Side chains at the interface of a TerB family protein and a minibinder

The surface covered by the binder was a largely helical stretch of a TerB family tellurite resistance protein from Pirellulales, with leucines, alanines and valines at its centre and charged residues around its rim. The binder was a 65-residue miniprotein with three helices.

Target sequence: MMAMGGFSGRSSELEEKFFRERDMQLLEALREKTAAAERRKALAEASGITHDGLLEKLETLGLTGQTLAALLLAPLIEVAWADGTLHEKERLAVMGALRQKGIDSQHPAYQLLEDWLRRKPDPQLLEVWKEYVASLAEVLGEEERKELRDDLLQRAREVAEAAGGFFGFGGKISKREQELLDALAAAFD

Starting binder: MTEEERQELMRRMNPAERFIFILIDFYFDALEFLGRRLGASEEELRIFRQWKREFEQFVRDSLER

The predicted pose of the binder on its target:
């Protein structure tokens, strides 16, 4: 535990730190549940995470048990990078907005997102995400899988439109972004 | 929040704000989604939903300024 301060002060400062404490509490609760031997065994059998190879790939990409939920963000990051580089000005604006929302450098999700926004992610990130989604699909029912798919695609389309604003494309979805959206949809088949 | 309200809030944001809002909003949905599938109790799910509602209120308050 590296940050020990209380959350007091002006409302703006409190709001800026809000998500850090909430996120740590959430991850701690999820870790406790996923540490249970029965739950871990069911997840491993359904997801394929029992194989050291997948766990090693997740670790190599900077993913841990504390940031596993953030893997679901990977396709949104891929869409943001689909048509080019994220310029330093835009990256700093995004990271500044994160800090304004209370997510700062002490949070593992901040560190992961900063890394993914600073440079184009490793090409294997999307492949590892596909493997994870396939493993997760064995725990999900068909309707739950469709809900995740539809929600992800909606968010990815919105990211493509927002990223178009970053790169000066006027918010339109490019041909390459549409191809990526189609590939993301196919991952749930 | 309803999908209509979510879209209205996003129209009031610049592109950088929209990008961050989409990521954080989806992150909270993902946490609840994974928590439910990984055996989170109803109390824990209520906490996750409460955290998302607080985030939504923070966004609304920020946009009124």
């Amino acid at each position: 535990m590296m940050a020990m301060g209380g959350f007091s002060g002006r409302s703006s400062e409190l709001e800026e730190k809000f998500f850090r404490e909430r996120d740590m509490q959430l991850l701690e609760a999820l870790r406790e549940k996923t540490a249970a031997a029965e739950r871990r065994k069911a997840l491993a059998e359904a997801s394929g995470i029992t194989h050291d190879g997948l766990l090693e790939k997740l670790e190599t990409l900077g993913l841990t048990g504390q940031t596993l939920a953030a893997l679901l963000l990977a396709p949104l990051i891929e869409v943001a990078w689909a048509d080019g580089t994220l310029h330093e000005k835009e990256r700093l604006a995004v990271m500044g907005a994160l800090r304004q929302k209370g997510i700062d450098s002490q949070h593992p999700a901040y560190q992961l997102l900063e890394d993914w926004l600073r440079r184009k992610p490793d090409p294997q990130l999307l492949e590892v995400w596909k493997e994870y989604v396939a493993s997760l699909a064995e725990v999900l029912g068909e309707e739950e899988r469709k809900e995740l798919r539809d929600d992800l695609l909606q968010r990815a389309r919105e990211v493509a439109e927002a990223a178009g604003g970053f790169f000066g494309f006027g918010g339109k979805i490019s041909k390459r972004e549409q191809e990526l959206l189609d590939a993301l949809a196919a991952a749930f088949d | 929040m309803t999908e209509e309200e979510r879209q209205e809030l996003m129209r009031r944001m610049n592109p950088a704000e929209r990008f961050i809002f989409i990521l954080i909003d989806f992150y909270f949905d993902a946490l609840e989604f994974l928590g439910r599938r990984l055996g989170a109790s109803e109390e824990e799910l209520r906490i996750f939903r409460q955290w998302k509602r607080e985030f939504e209120q923070f966004v609304r308050d920020s946009l009124e300024r």

All structures were computed, and each change in binding reflected a model's assessment of the interface, with nothing measured. Every candidate carried binder mutations made on the current lead, initially the starting design, and was compared with it.

The first candidate, E44W with F55L, was predicted to bind about as well as the start and was set aside. Binder Glu44 had only grazed target Ala29, whereas tryptophan lay against Ala46 and Gly65 in a shifted pose. Neither residue at binder position 55 made lasting contact. The added packing brought no evident net gain.

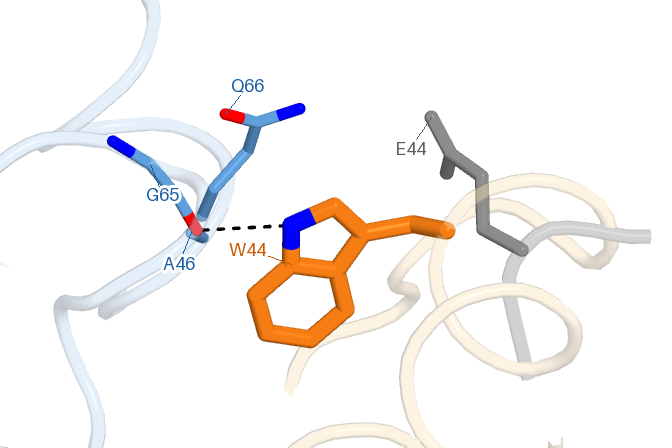
E44W near target Ala46, Gly65 and Gln66, with the old binder laid onto the new pose; close-ups show old side chains gray, new ones orange and target residues blue. Dashes in these pictures mark polar contacts in a single prediction; the discussion ignores those that don't recur across predictions.

With A16S, the binder was predicted to bind better, and this became the current lead. Alanine had rested against target Phe166. As the pose shifted, serine instead met target Glu90 and formed a hydrogen bond with it. A small hydroxyl group is a natural partner for a carboxylate, which probably explained the gain.

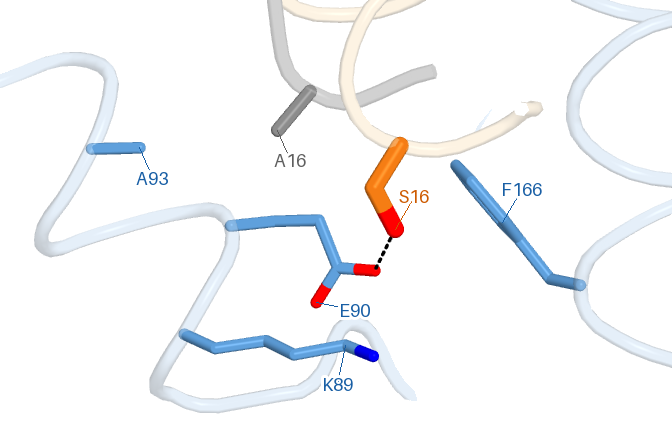
A16S beside target Lys89, Glu90, Ala93 and Phe166.

S16I was predicted to bind worse, so serine stayed. Isoleucine gave up the hydrogen bond to target Glu90 and returned to Phe166. Both nonpolar residues tried here had settled on that ring and trailed serine, suggesting that the polar contact was worth more.

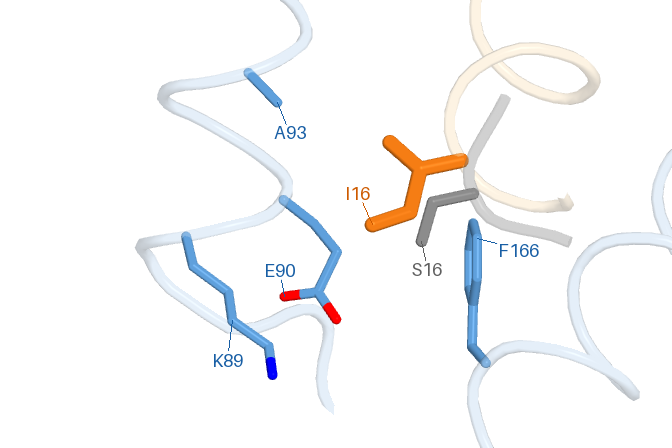
S16I beside target Lys89, Glu90, Ala93 and Phe166.

The pair I20M and F26R was predicted to bind far worse, and the model could not place the binder reliably. Binder Ile20 had touched target Ala93 and Val94, while Phe26 had nestled among target Leu72, Leu73, Leu76, Asp151, Leu152 and Arg155. Putting a positive charge among leucines and beside another arginine was plausibly costly, though methionine may have contributed.

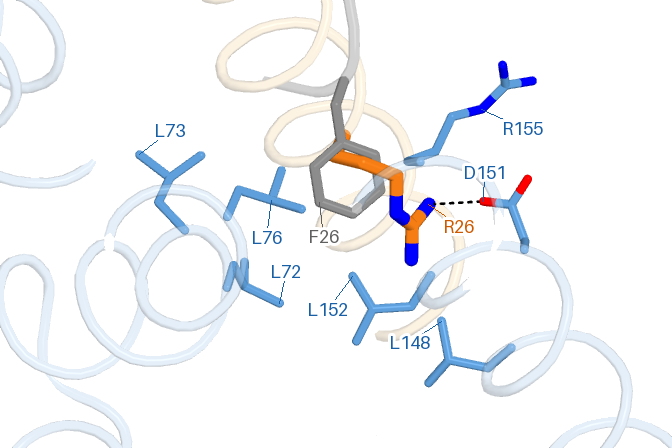
F26R among target Leu73, Leu76, Asp151, Leu152 and Arg155.

I22H with F28W was also predicted to bind much worse, leaving the pose uncertain. Binder Ile22 had lain against target Arg155, Glu158 and Val159, whereas Phe28 only brushed target Lys101. Even charged side chains have hydrocarbon stems, and polar histidine may have covered these poorly. Tryptophan's share could not be separated.

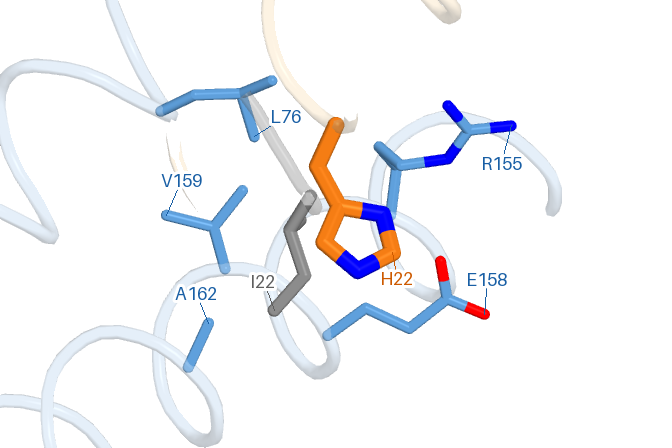
I22H near target Arg155, Glu158 and Val159.

A candidate combining M10N and A30L was predicted to bind better and took over as the current lead. Binder Leu30 kept alanine's contacts with target Ala69 and Leu72 and also reached Leu73, while Asn10 loosened methionine's contact with target Glu158. Fuller packing of a hydrophobic patch was a reasonable explanation, but the pose also shifted and neither mutation was tested alone.

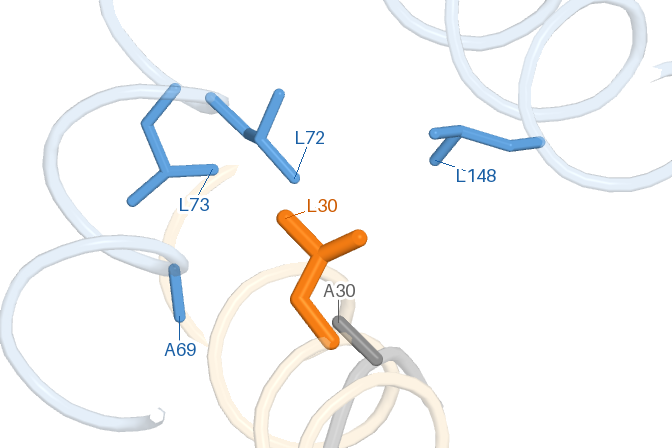
A30L among target Ala69, Leu72, Leu73 and Leu148.

Adding R18Q and I24V gave a design predicted to bind better still, and both were carried forward. Glutamine touched target Ala162 as arginine had, and valine kept isoleucine's contacts with target Val94 and Ala97. Elsewhere, binder Glu3 and Gln7 lost hydrogen bonds to the target. The contacts did not explain the improvement.

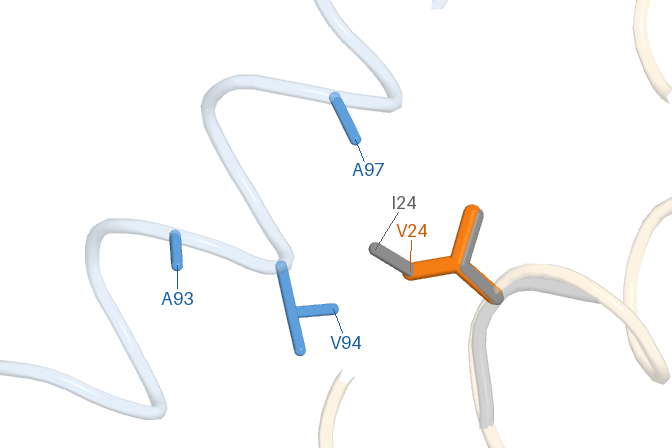
I24V beside target Ala93, Val94 and Ala97.

R6W with L23Y was predicted to bind far worse, and no dependable complex emerged. Binder Arg6 had formed a salt bridge with target Glu158, which tryptophan could not supply. Binder Leu23 had been enclosed by target Leu73, Leu76, Ile77, Val94 and Leu117, a greasy pocket that may have lacked room for tyrosine or a partner for its hydroxyl.

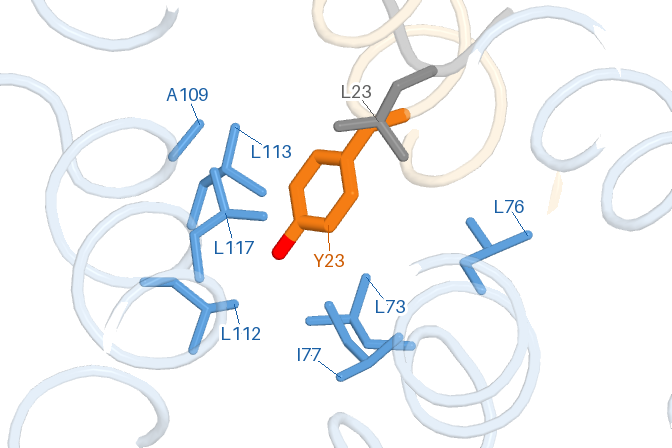
L23Y among target Leu73, Leu76, Ile77 and Leu117.

For F26L with W51E, the binder was predicted to bind much worse, its placement unresolved. Binder Phe26 had spanned target Leu73, Asp151, Leu152 and Arg155, and Trp51 had covered target Lys101 and Ile103. Both replacements removed a broad aromatic face, and either could have left too little surface buried.

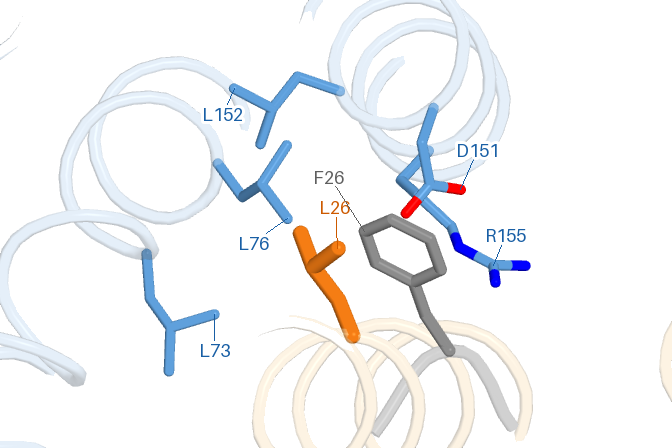
F26L near target Leu73, Asp151, Leu152 and Arg155.

The candidate carrying E3K and Y27T was predicted to bind far worse and had no trustworthy pose. Binder Glu3 had paired with target Arg155, which lysine would tend to repel. Binder Tyr27 had hydrogen bonded to the backbone of target Gln66 while contacting Ala69, Ala70, Leu73 and Leu98. Threonine was probably too short to do both jobs.

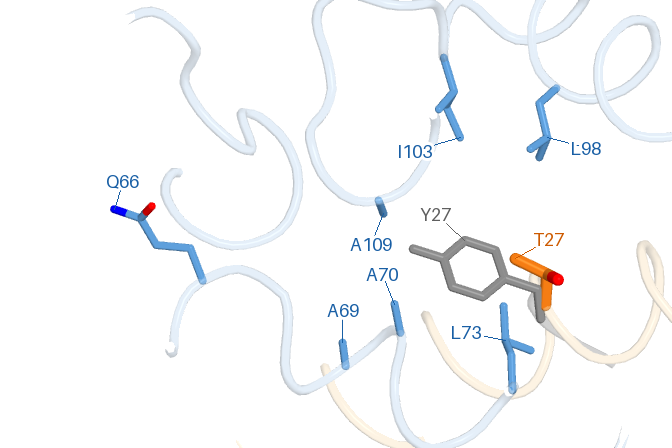
Y27T near target Gln66, Ala69, Ala70, Leu73 and Leu98.

R6Y and F19Y together were predicted to bind far worse, with the binding arrangement left in doubt. Binder Phe19 had fitted against target Ala80, Leu86, Glu90, Leu117 and Val159, a mostly nonpolar site where an added hydroxyl might be hard to bury. However, this candidate also removed the binder arginine that paired with target Glu158, so the cause was ambiguous.

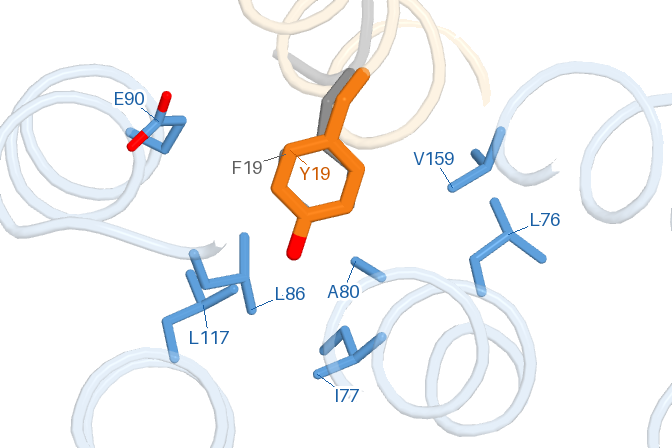
F19Y near target Ala80, Leu86, Glu90, Leu117 and Val159, with the variant laid onto the earlier design's pose.

D29E with L38F left predicted binding essentially unchanged and was not kept. Glutamate preserved aspartate's salt bridge to target Arg155 but approached the like-charged Asp151. Binder Leu38 had scarcely reached target Gly65, whereas phenylalanine contacted Leu54, Leu55, Leu136 and Val139. Either the effects cancelled or this extra packing mattered little.

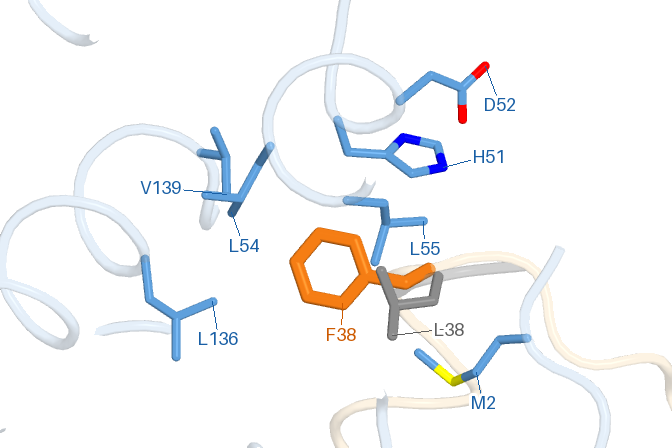
L38F near target Leu54, Leu55, Leu136 and Val139.

Combining N10Q with F33V gave a binder predicted to bind much worse, which the model could not dock with confidence. Binder Asn10 had hardly touched target Glu158, but Phe33 had stretched across target Leu140, Glu144, Glu147 and Leu148. Valine is short and less comfortable in helices, making it the likelier, though unproven, cause.

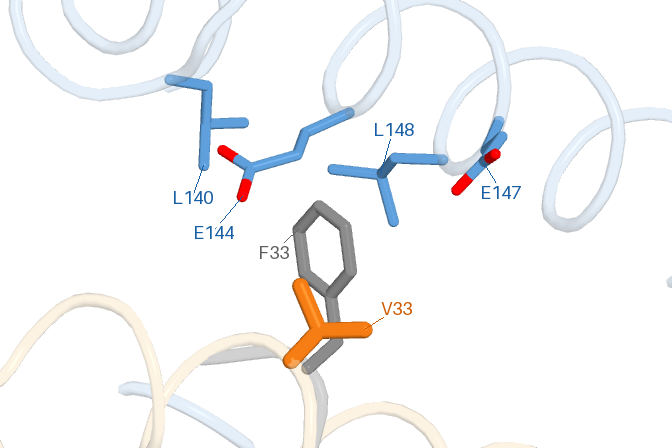
F33V beside target Leu140, Glu144, Glu147 and Leu148.

F58E made no appreciable difference to predicted binding, and the current lead stood. The phenylalanine had no persistent target contact, and glutamate merely skimmed target Gln100. Such a peripheral position could apparently take either an aromatic ring or a charge.

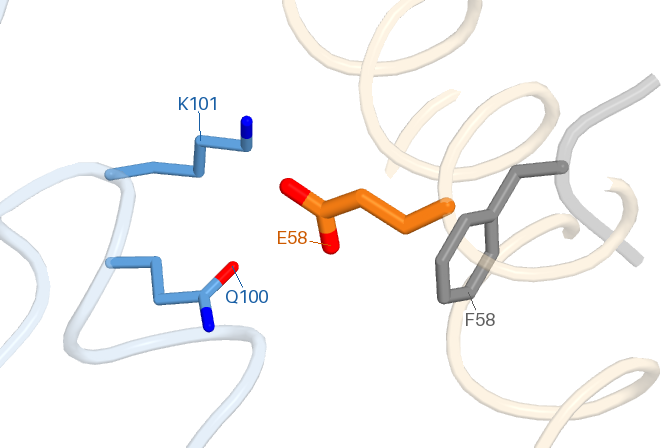
F58E near target Gln100 and Lys101.

P15Y with F26W was predicted to bind far worse, without a credible pose. Binder Pro15 had touched target Ala162 near the start of the second helix, where proline is often well suited. Tryptophan may have overfilled the space between target Leu73, Leu152 and Arg155. Charged, smaller and larger replacements of binder Phe26 had all fared badly, hinting at a shape requirement, although each came with another mutation.

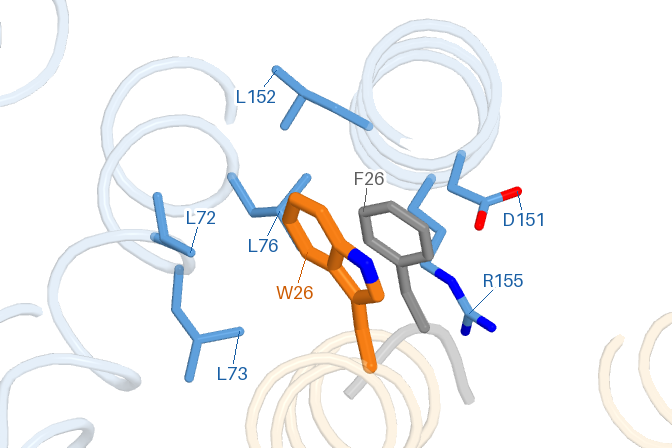
F26W among target Leu73, Asp151, Leu152 and Arg155.

The E3L and L30H candidate was predicted to bind far worse and adopted a different pose. Binder Leu3 touched target Gln154 in place of glutamate's salt bridge to Arg155. Binder His30 kept target Leu72 but exchanged Ala69 and Leu73 for Leu148. A polar ring on this hydrophobic patch, the lost charge pair, or both could have been responsible.

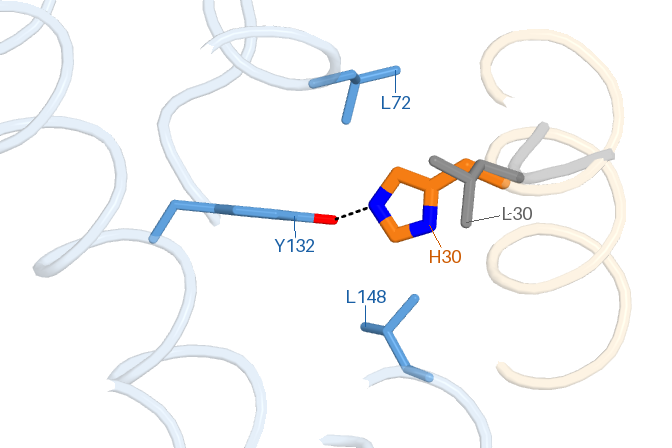
L30H near target Leu72, Tyr132 and Leu148, with the old binder laid onto the new pose.

With F28M and L38N, predicted binding held roughly level, and neither was retained. Methionine touched target Lys101 as phenylalanine had. Asparagine replaced leucine's glancing contact with target Gly65 by a hydrogen bond to the backbone of Ala46, while other contacts came and went. Leucine, phenylalanine and asparagine had all appeared in comparable designs, suggesting that binder position 38 was permissive.

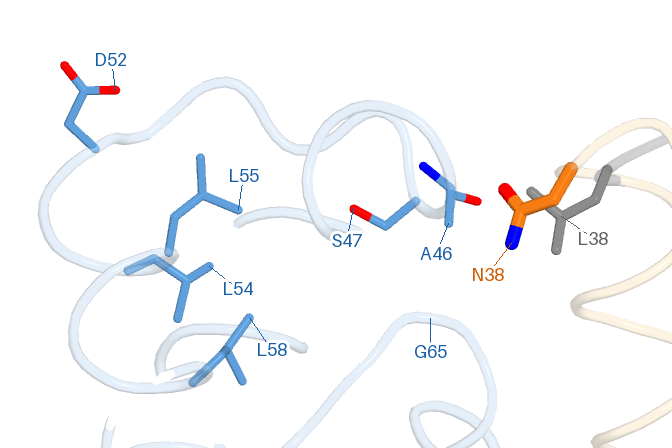
L38N near target Ala46, Ser47 and Gly65.

The best design overall carried M10N, A16S, R18Q, I24V and A30L. It was predicted to bind far better than the start, with a confidently modelled interface.

Final binder: MTEEERQELNRRMNPSEQFIFILVDFYFDLLEFLGRRLGASEEELRIFRQWKREFEQFVRDSLER

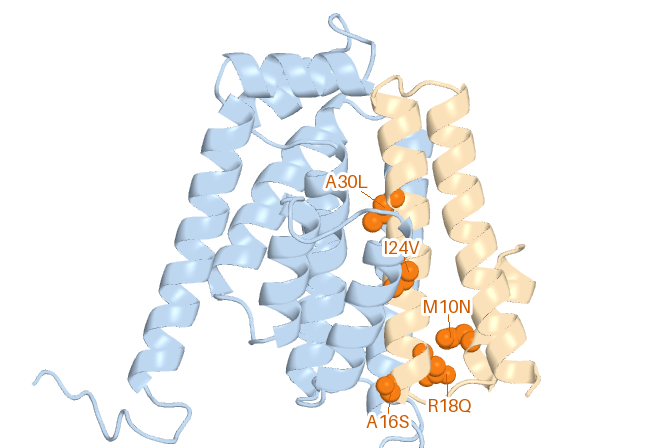
The final complex, with the target pale blue, the binder pale orange and side chains differing from the start as orange spheres.

Taken together, the predictions favored a second helix that presented closely fitting hydrophobic side chains. On the binder, these were Phe19 and Leu23 toward target Leu117 and its neighbours, Ile22 against Val159, Phe26 and Leu30 around Leu73, and Phe33 over Leu140 and Leu148. Binder Tyr27 combined packing with a backbone hydrogen bond. Because mutations at these positions came in pairs, their individual importance remained an inference.

The clearest single preference was for serine at binder position 16, facing target Glu90. At the rim, the favored design paired binder Glu3 and Asp29 with target Arg155, paired binder Arg6 with target Glu158, and laid binder Trp51 over target Lys101 and Ile103. The predictions argued against placing polar groups in the hydrophobic centre, resizing its aromatic residues, or giving up the charge pairs at binder positions 3 and 6. Changes at binder positions 38, 44 and 58 offered little predicted benefit, even when they added contacts.